The target is an alanine and proline rich membrane protein from Mycobacteriaceae.

Target sequence: MWTWWQARPPRYDEATQAAAADAACAAYTQVRAGVETNTHLAPPGGDSDVTGVLAVAANARVALTGGGQYLLDILDPATPPELAAPIRQFGTKLMQFGTAATAGAPDGDPGQQALKRDLDVLDATIDRLCH

Starting antibody Fv, with heavy (HC) and light (LC) chains each numbered sequentially: VH: QVQLVESGGGLVKPGGSLRLSCAASGFTFSDYYMNWVRQAPGKGLEWVGRIRNKANGYTTDHAAPVKGRFAISRDDSENTLYLQMNSLKTEDTAVYYCTTELGFGELFSPNGLYVWGQGTMVTVSS VL: DIQMTQSPSSLSASVGDRVTITCRAGQSILSLLNWYQQKPGKAPKLLIYAAILLESGVPSRFSGSGSGTDFTLTISSLQREDFATYYCQQKVSHTSFGGGTKVEIK

Structure prediction before any mutation:
């Protein structure tokens, strides 16, 4: 019988939580890599390449919204809360950024700049927690 | 002007110790992860280790061949990176470079700062 | 650590040639790969990051491709200043470099 200080047992054992954390960190690494690549692409034919400009923009938006949704979908309930919370926030803000860009928000929009700053803070937090 | 300058290299006998310094200027040193990379004469580049910034707890990683023998530290107030090398072996003979690494938190506001010093030669010989 | 196998170890080429250098990772590194140029007596210079992204100030004749385990650096029309040694670097935990490719004038 557990003492009163043990009356609230962990929802998941340590091995299950560690596995969930590893999976969350691996998924974060994958989404982050896709966002880094696809938000820095240049159009193949330069700025006058209308189709290329649209393709680069579409790739960036897929990385943002699709990556954000993936992080929210793969987050196992056993993931330690201190890791799960910033990953969930990161995924949500990626989707907000991509959705606003798709709706026509320009790169200089104050809301978009605020999201970039928030995402960079979350990026640093998650790196610390995963390493 | 952004600059990294290594010093402290020299000739040392096997089993000896040496401390390298890397002086940084022209950027906010405390924001960056720092690395040591070495290159043996006529050979390729080999990563030695990394130290993270203050925001990430100054944690370090080392390559397997130097783990337990080399220690990386930094002094942000002096804009200086250090490499303490102990139990030196002849295979540690190389030019040692310090270099910046993009700190986390730069995914959407990239600094793009990839600075290398000019290197300092360490020769481990009887 | 992730082994990086770079090929060829050296090649000879003329100004104007198309040059292709390959790098293979022992396990998937996604797009977390850099390419560097090093001239004798000089520190390495970053050319490509995230496998395909050109660093600021790098000529457009340089390009990177690949993801996962197989990566390529291409120089579309070799210039006199491009004769150097090229290294790939994986940026997963405990980073490592390829063995290098020396590009020499024919």
């Amino acid at each position: 019988m557990w003492t009163w200080w043990q009356a609230r047992p962990p929802r998941y054992d340590e091995a299950t939580q560690a596995a969930a954390a590893d999976a969350a960190c691996a998924a974060y690494t994958q989404v982050r890599a896709g966002v880094e690549t696809n938000t820095h692409l240049a159009p193949p034919g330069g700025d006058s390449d209308v189709t290329g400009v649209l393709a680069v923009a579409a790739n960036a938006r897929v990385a943002l919204t699709g990556g954000g949704q993936y992080l929210l979908d793969i987050l196992d309930p056993a993931t330690p809360p201190e890791l799960a919370a910033p990953i969930r926030q990161f995924g949500t803000k990626l989707m907000q950024f991509g959705t606003a860009a798709t709706a026509g928000a320009p790169d200089g929009d104050p809301g978009q700049q605020a999201l970039k700053r928030d995402l960079d803070v979350l990026d640093a937090t998650i790196d610390r927690l995963c390493h | 002007q952004v600059q990294l300058v290594e010093s402290g290299g020299g000739l040392v006998k096997p089993g000896g110790s040496l401390r390298l310094s890397c002086a940084a200027s022209g950027f906010t040193f405390s924001d960056y992860y720092m690395n040591w990379v070495r290159q043996a004469p006529g050979k390729g580049l080999e990563w030695v280790g990394r130290i993270r910034n203050k925001a990430n707890g100054y944690t370090t990683d080392h390559a397997a061949p130097v783990k337990g023998r080399f220690a990386i530290s930094r002094d942000d107030s002096e804009n200086t990176l250090y490499l303490q090398m102990n139990s030196l072996k002849t295979e540690d003979t190389a030019v040692y470079y310090c270099t910046t690494e993009l700190g986390f938190g730069e995914l959407f506001s990239p600094n793009g700062l990839y600075v290398w010093g000019q290197g300092t030669m360490v020769t481990v010989s009887s | 650590d992730i082994q990086m196998t770079q090929s060829p170890s050296s090649l000879s080429a003329s100004v104007g040639d198309r040059v292709t250098i390959t790098c293979r990772a022992g396990q998937s590194i996604l797009s977390l790969l850099n390419w560097y140029q090093q001239k004798p007596g000089k520190a390495p210079k970053l050319l490509i990051y995230a496998a395909i992204l050109l660093e600021s100030g790098v000529p457009s004749r340089f390009s990177g491709s690949g993801s996962g385990t197989d990566f390529t650096l291409t120089i579309s029309s070799l210039q006199r200043e491009d004769f150097a040694t090229y290294y790939c670097q994986q940026k997963v935990s405990h980073t490592s470099f390829g063995g290098g490719t020396k590009v020499e004038i024919k």

The structures and binding effects described here are computed predictions, not measurements.

## Design 1

LC Leu53 rests against target His40 and Leu41. What does mutating leucine 53 to isoleucine do?

Predicted binding is weaker, so the starting design remains the running best. The variant cannot be placed reliably on the target, leaving the cause unclear.

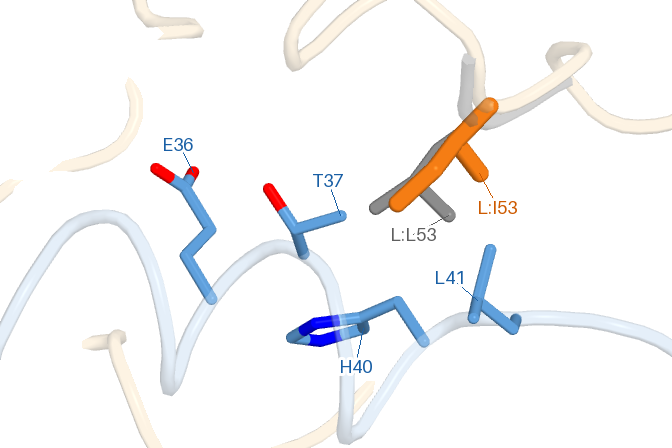
LC leucine 53 (gray) to isoleucine (orange), with target Glu36, Thr37, His40 and Leu41 in blue. Each close-up shows one of several predicted models, with close polar atoms joined by dashes; some don't hold up in repeat predictions, and the text doesn't count them.

## Design 2

HC Asn111, in CDR-H3, has no stable contact with the target. Can asparagine 111 to arginine matter?

Predicted affinity is higher, and this becomes the running best. Arginine makes no lasting contact either, but the binder shifts: HC Tyr33 moves its hydrogen bond from target Asp127 to Asp120, which HC Asn53 now also bonds. The benefit is probably indirect.

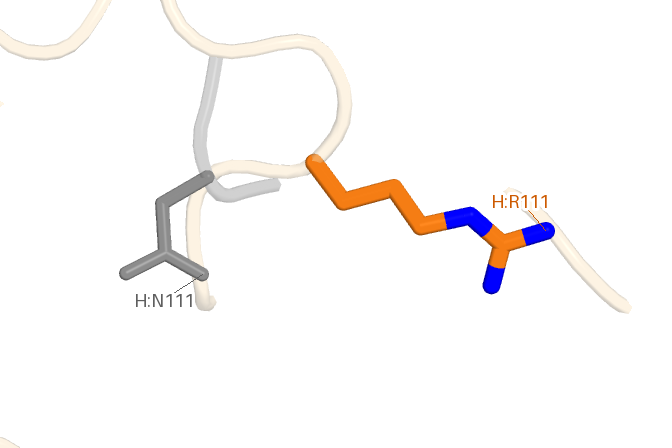
HC asparagine 111 to arginine, with the old binder superimposed on the new pose.

## Design 3

HC Gly112 also lacks a steady target contact. What about glycine 112 to alanine?

Predicted binding is essentially unchanged, and glycine stays. Alanine grazes target His40 and HC Phe108 gains contact with target Thr39, apparently adding little.

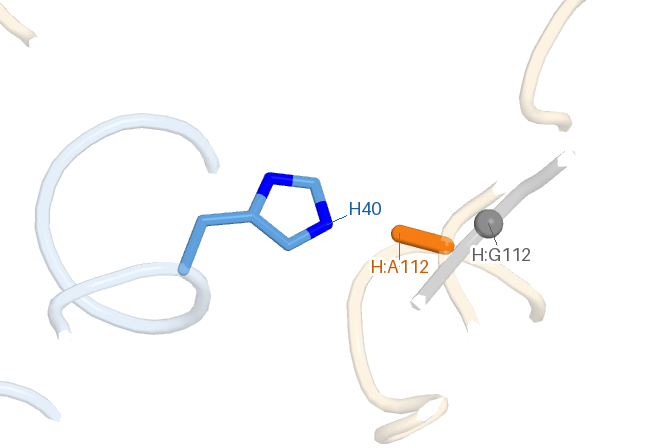
HC glycine 112 to alanine, beside target His40.

## Design 4

HC Tyr33, in CDR-H1, lies against target Asp120 and hydrogen-bonds to it. How does tyrosine 33 to valine fare?

It is far inferior to the running best by the score. Valine makes no steady contact, and HC Asn53 and Asn56 also lose their bonds to Asp120. Tyrosine's reach and hydroxyl probably support a polar network around this carboxylate.

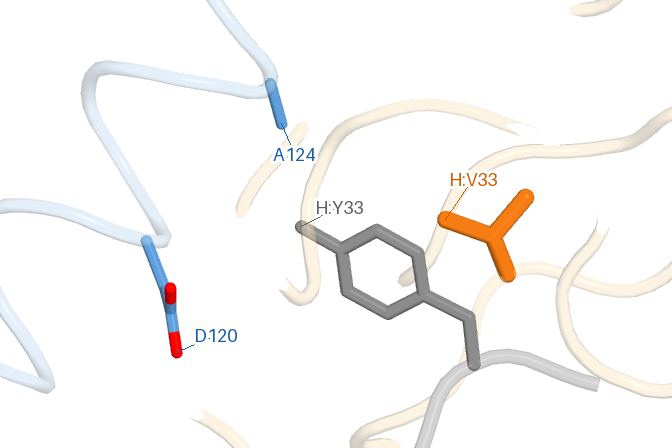
HC tyrosine 33 to valine, with target Asp120 and Ala124.

## Design 5

LC Leu32, in CDR-L1, covers target Ala33. What follows from leucine 32 to histidine?

The design is a much poorer predicted binder and has no dependable pose. A polar ring may be a poor partner for alanine's methyl group.

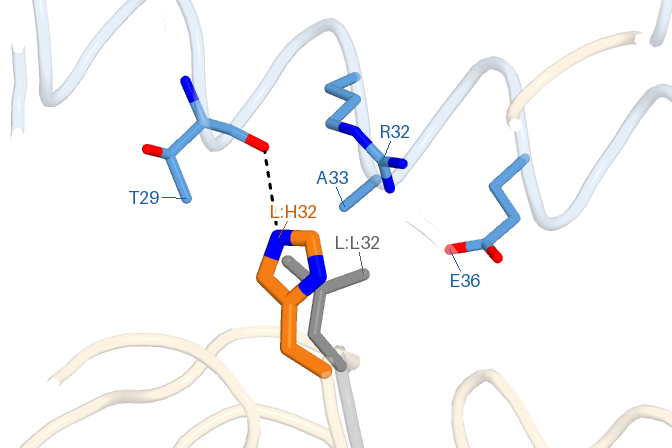
LC leucine 32 to histidine, with target Thr29, Arg32, Ala33 and Glu36.

## Design 6

HC Asn56, in CDR-H2, hydrogen-bonds to target Asp120 and touches Val121. What does asparagine 56 to serine change?

Predicted affinity is lower. Serine bonds to the Asp120 backbone, but the Val121 contact goes, and HC Tyr33 loses its hold on Asp120. Serine seems too short to maintain the arrangement.

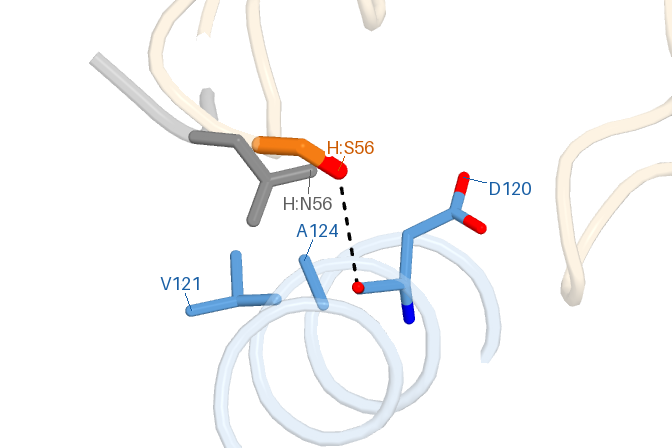
HC asparagine 56 to serine, with target Asp120, Val121 and Ala124.

## Design 7

HC Phe104, in CDR-H3, sits among target Arg32, Val35, Phe90, Leu94, Leu119 and Asp123, its backbone bonded to Asp120. What happens on mutating phenylalanine 104 to leucine?

Predicted binding is much weaker, and no trustworthy pose emerges. This largely hydrophobic pocket between helices likely needs the bulk and flat face of the ring.

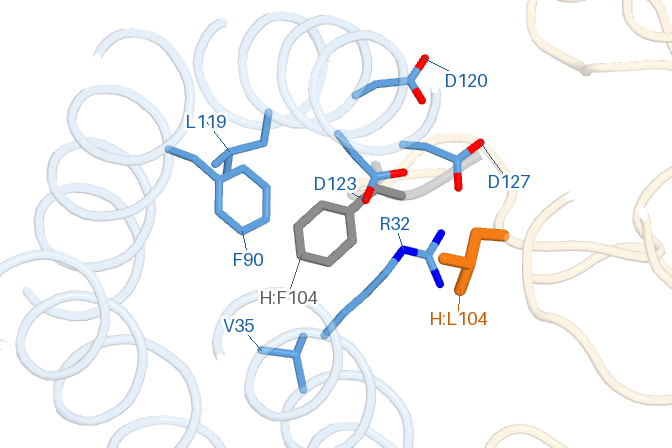
HC phenylalanine 104 to leucine, overlaid on the earlier pose, with target Arg32, Val35, Phe90, Leu119 and Asp123.

## Design 8

HC Gly103 only brushes target Asp120. How does glycine 103 to arginine compare?

The design is inferior by the score. Despite the nearby acid, arginine finds no steady partner. The binder shifts, and HC Tyr33 and Asn53 lose their bonds to Asp120. The loop may depend on glycine's small size or flexibility.

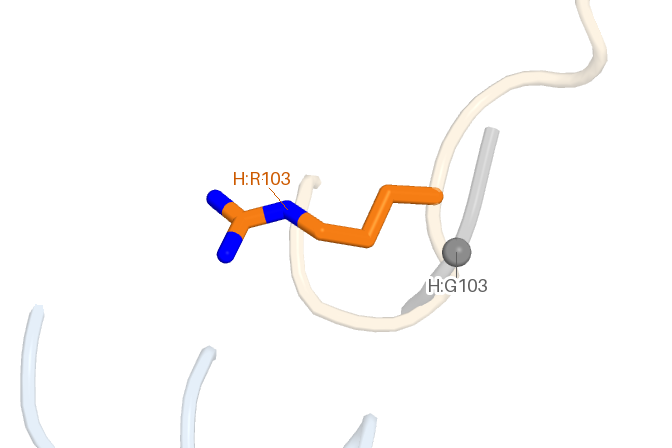
HC glycine 103 to arginine, with the old binder superimposed on the new pose.

## Design 9

HC Phe108, in CDR-H3, contacts target Val35, Leu64, Phe97, Lys116 and Leu119. What comes of phenylalanine 108 to leucine?

Predicted affinity is much higher, and the mutation joins HC Arg111 in the running best. Leucine touches only Phe97 and Lys116, while HC Phe104 and Leu107 lose backbone bonds to target Asp120 and Thr39, respectively. The contacts do not explain the gain, though leucine might fit with less strain.

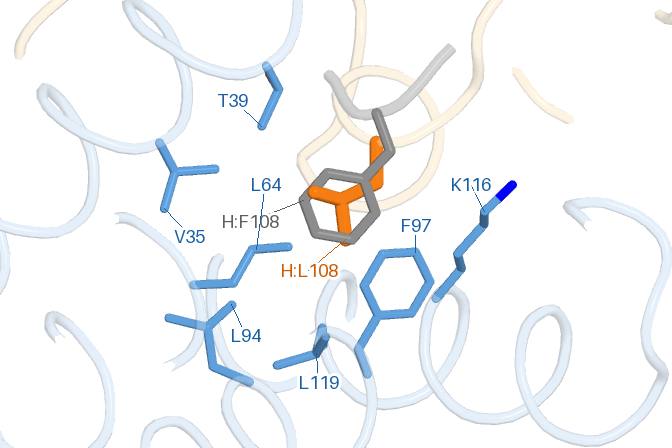
HC phenylalanine 108 to leucine, with target Val35, Leu64, Phe97, Lys116 and Leu119.

## Design 10

HC Phe104 still occupies its pocket, touching target Phe90, Leu94 and Asp123 among others. What about phenylalanine 104 to lysine?

This is a far poorer predicted binder, with no reliable placement. Like leucine, lysine lacks the ring, and burying its charge probably adds a cost even with Asp123 nearby.

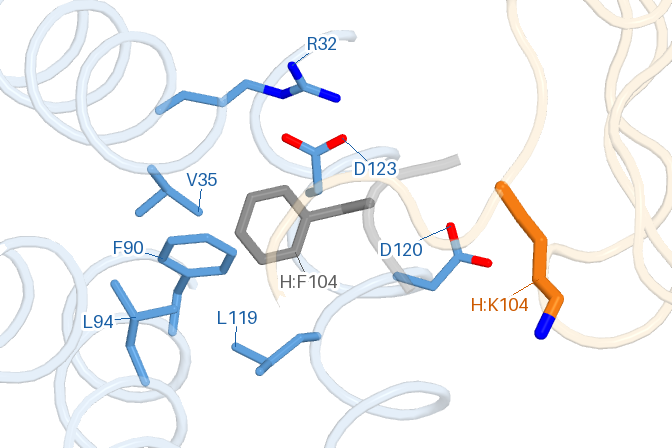
HC phenylalanine 104 to lysine, overlaid on the earlier pose, with target Val35, Phe90, Leu94, Leu119 and Asp123.

## Design 11

LC Leu30 touches target Thr29, Gln30 and Ala33, LC Leu53 now meets target Thr37 and Leu41, and LC Val92 skims target Asp127. What results from combining leucine 30 to isoleucine, leucine 53 to isoleucine and valine 92 to tyrosine?

The design is superior by the score, and all three carry forward. LC Ile30 keeps target Thr29 and Gln30, while LC Ile53 meets target His40 and Leu41. LC Tyr92, in CDR-L3, lies against target Thr29 and bonds through its backbone to His131. HC Phe104 regains its bond to target Asp120.

Tyrosine's added contacts may help, but no single mutation can be credited. LC Ile53, unfavorable alone earlier, may be tolerated here or simply outweighed.

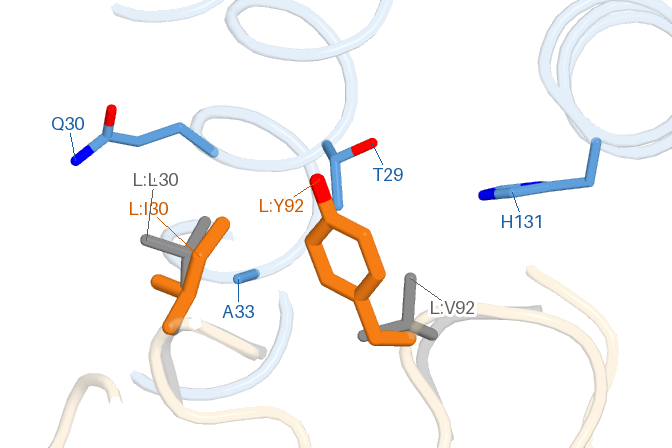
LC leucine 30 to isoleucine and valine 92 to tyrosine, with target Thr29, Gln30, Ala33 and His131.

## Design 12

HC Asn56 now contacts only target Val121. How does asparagine 56 to serine fare in this setting?

Predicted binding is much weaker. Serine just grazes target Asp120 and Ala124, and HC Tyr33 again loses Asp120. A new salt bridge from HC Arg50 to target Asp127 apparently cannot compensate. The repeated loss suggests that asparagine helps keep Tyr33 engaged.

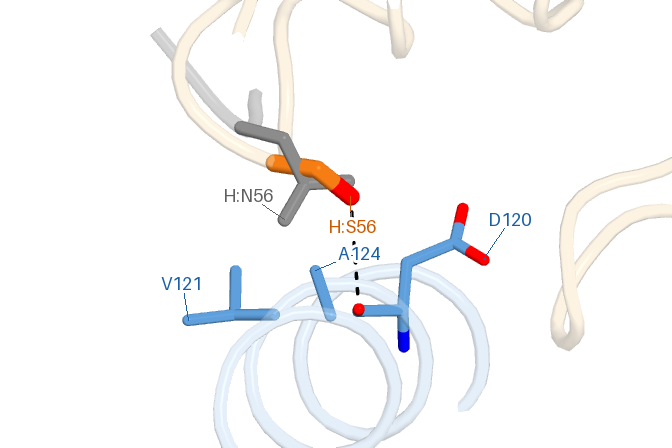
HC asparagine 56 to serine, near target Asp120, Val121 and Ala124.

## Design 13

HC Leu108 leans on target Phe97 and Lys116. What is the effect of leucine 108 to tyrosine?

Predicted affinity is far lower. Tyrosine contacts target Thr39, Ala60, Leu64 and Phe97 and forms a backbone-to-backbone bond with Thr39. However, HC Leu107 loses its contact with target Glu36 and its bond to His40. As with phenylalanine, an aromatic ring seems too bulky here, however much it touches.

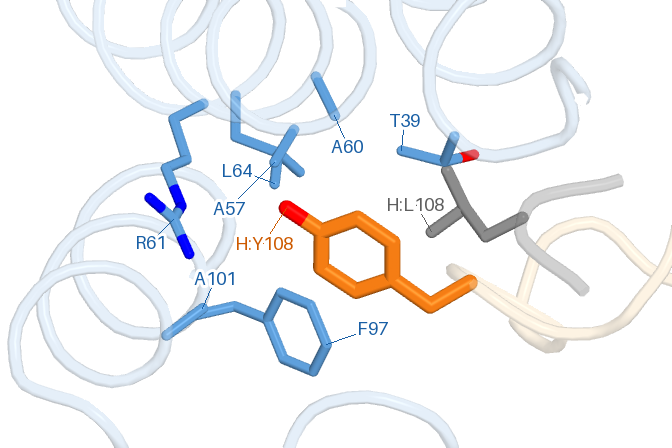
HC leucine 108 to tyrosine, with the old binder overlaid on the new pose, near target Thr39, Ala60, Leu64 and Phe97.

## Design 14

LC Ser31 lightly touches target Ala33 and Thr37. Does serine 31 to threonine make a difference?

The design is about level by the score, so serine stays. Threonine makes the same glancing contacts, suggesting that its extra methyl has little to do.

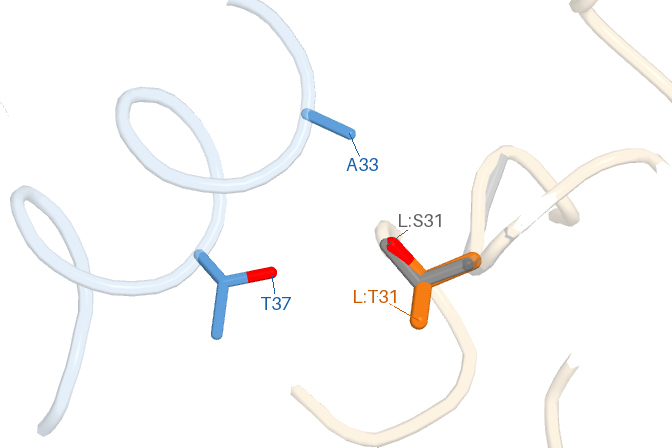
LC serine 31 to threonine, with target Ala33 and Thr37.

## Design 15

HC Leu108 meets target Phe97 and Lys116, LC Leu32 target Ala33, and LC Ile53 target His40 and Leu41. What do HC leucine 108 to isoleucine, LC leucine 32 to isoleucine and LC isoleucine 53 to glutamine do together?

They give a much poorer predicted binder. Both new isoleucines keep their predecessors' partners. Glutamine retains only target Leu41, while LC Tyr49 gains a bond to the target His40 backbone. HC Phe104 loses its bond to target Asp120, and LC Ala50 leaves target Glu36. Altered branching or added polarity could be responsible, but the effects cannot be separated.

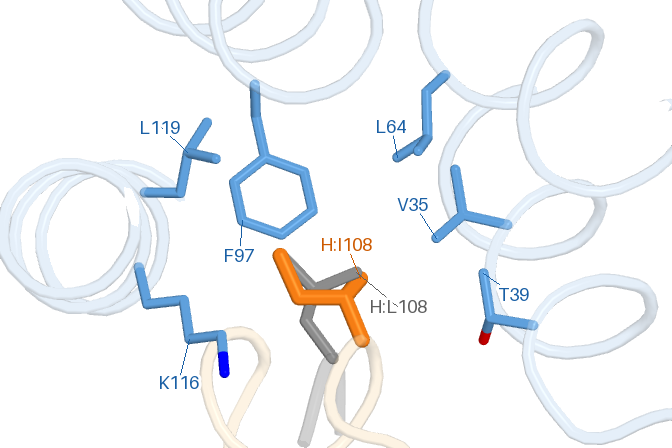
HC leucine 108 to isoleucine, with target Val35, Leu64, Phe97, Lys116 and Leu119.

## What the predictions favor

Design 11 is the overall best, with much stronger predicted binding than the start. It carries HC Leu108 and Arg111, and LC Ile30, Ile53 and Tyr92.

Final sequence: VH: QVQLVESGGGLVKPGGSLRLSCAASGFTFSDYYMNWVRQAPGKGLEWVGRIRNKANGYTTDHAAPVKGRFAISRDDSENTLYLQMNSLKTEDTAVYYCTTELGFGELLSPRGLYVWGQGTMVTVSS VL: DIQMTQSPSSLSASVGDRVTITCRAGQSIISLLNWYQQKPGKAPKLLIYAAIILESGVPSRFSGSGSGTDFTLTISSLQREDFATYYCQQKYSHTSFGGGTKVEIK

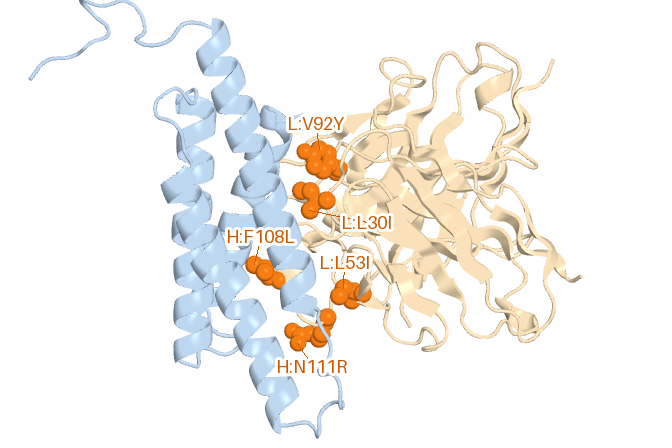
The final complex, with the target pale blue, the binder pale orange and the mutated side chains as orange spheres.

The predictions favor an aromatic anchor, HC Phe104, in the target pocket lined by Val35, Phe90, Leu94 and Leu119. At HC 108, beside target Phe97 and Lys116, they prefer the smaller leucine. Around target Asp120 they favor hydrogen bonds from HC Tyr33 and Asn53, with HC Asn56 alongside. HC Arg111 appears to help indirectly.

On the LC, the favored design sets aliphatic side chains at 30, 32 and 53 along the target stretch from Thr29 to Leu41, with Tyr92 by target Thr29 and His131. Its three LC mutations are supported only as a set.

The predictions argue against removing the ring at HC 104, placing one at HC 108, shortening HC 33 or 56, or introducing arginine at HC 103 or histidine at LC 32. Extra contacts alone are a poor guide to predicted affinity.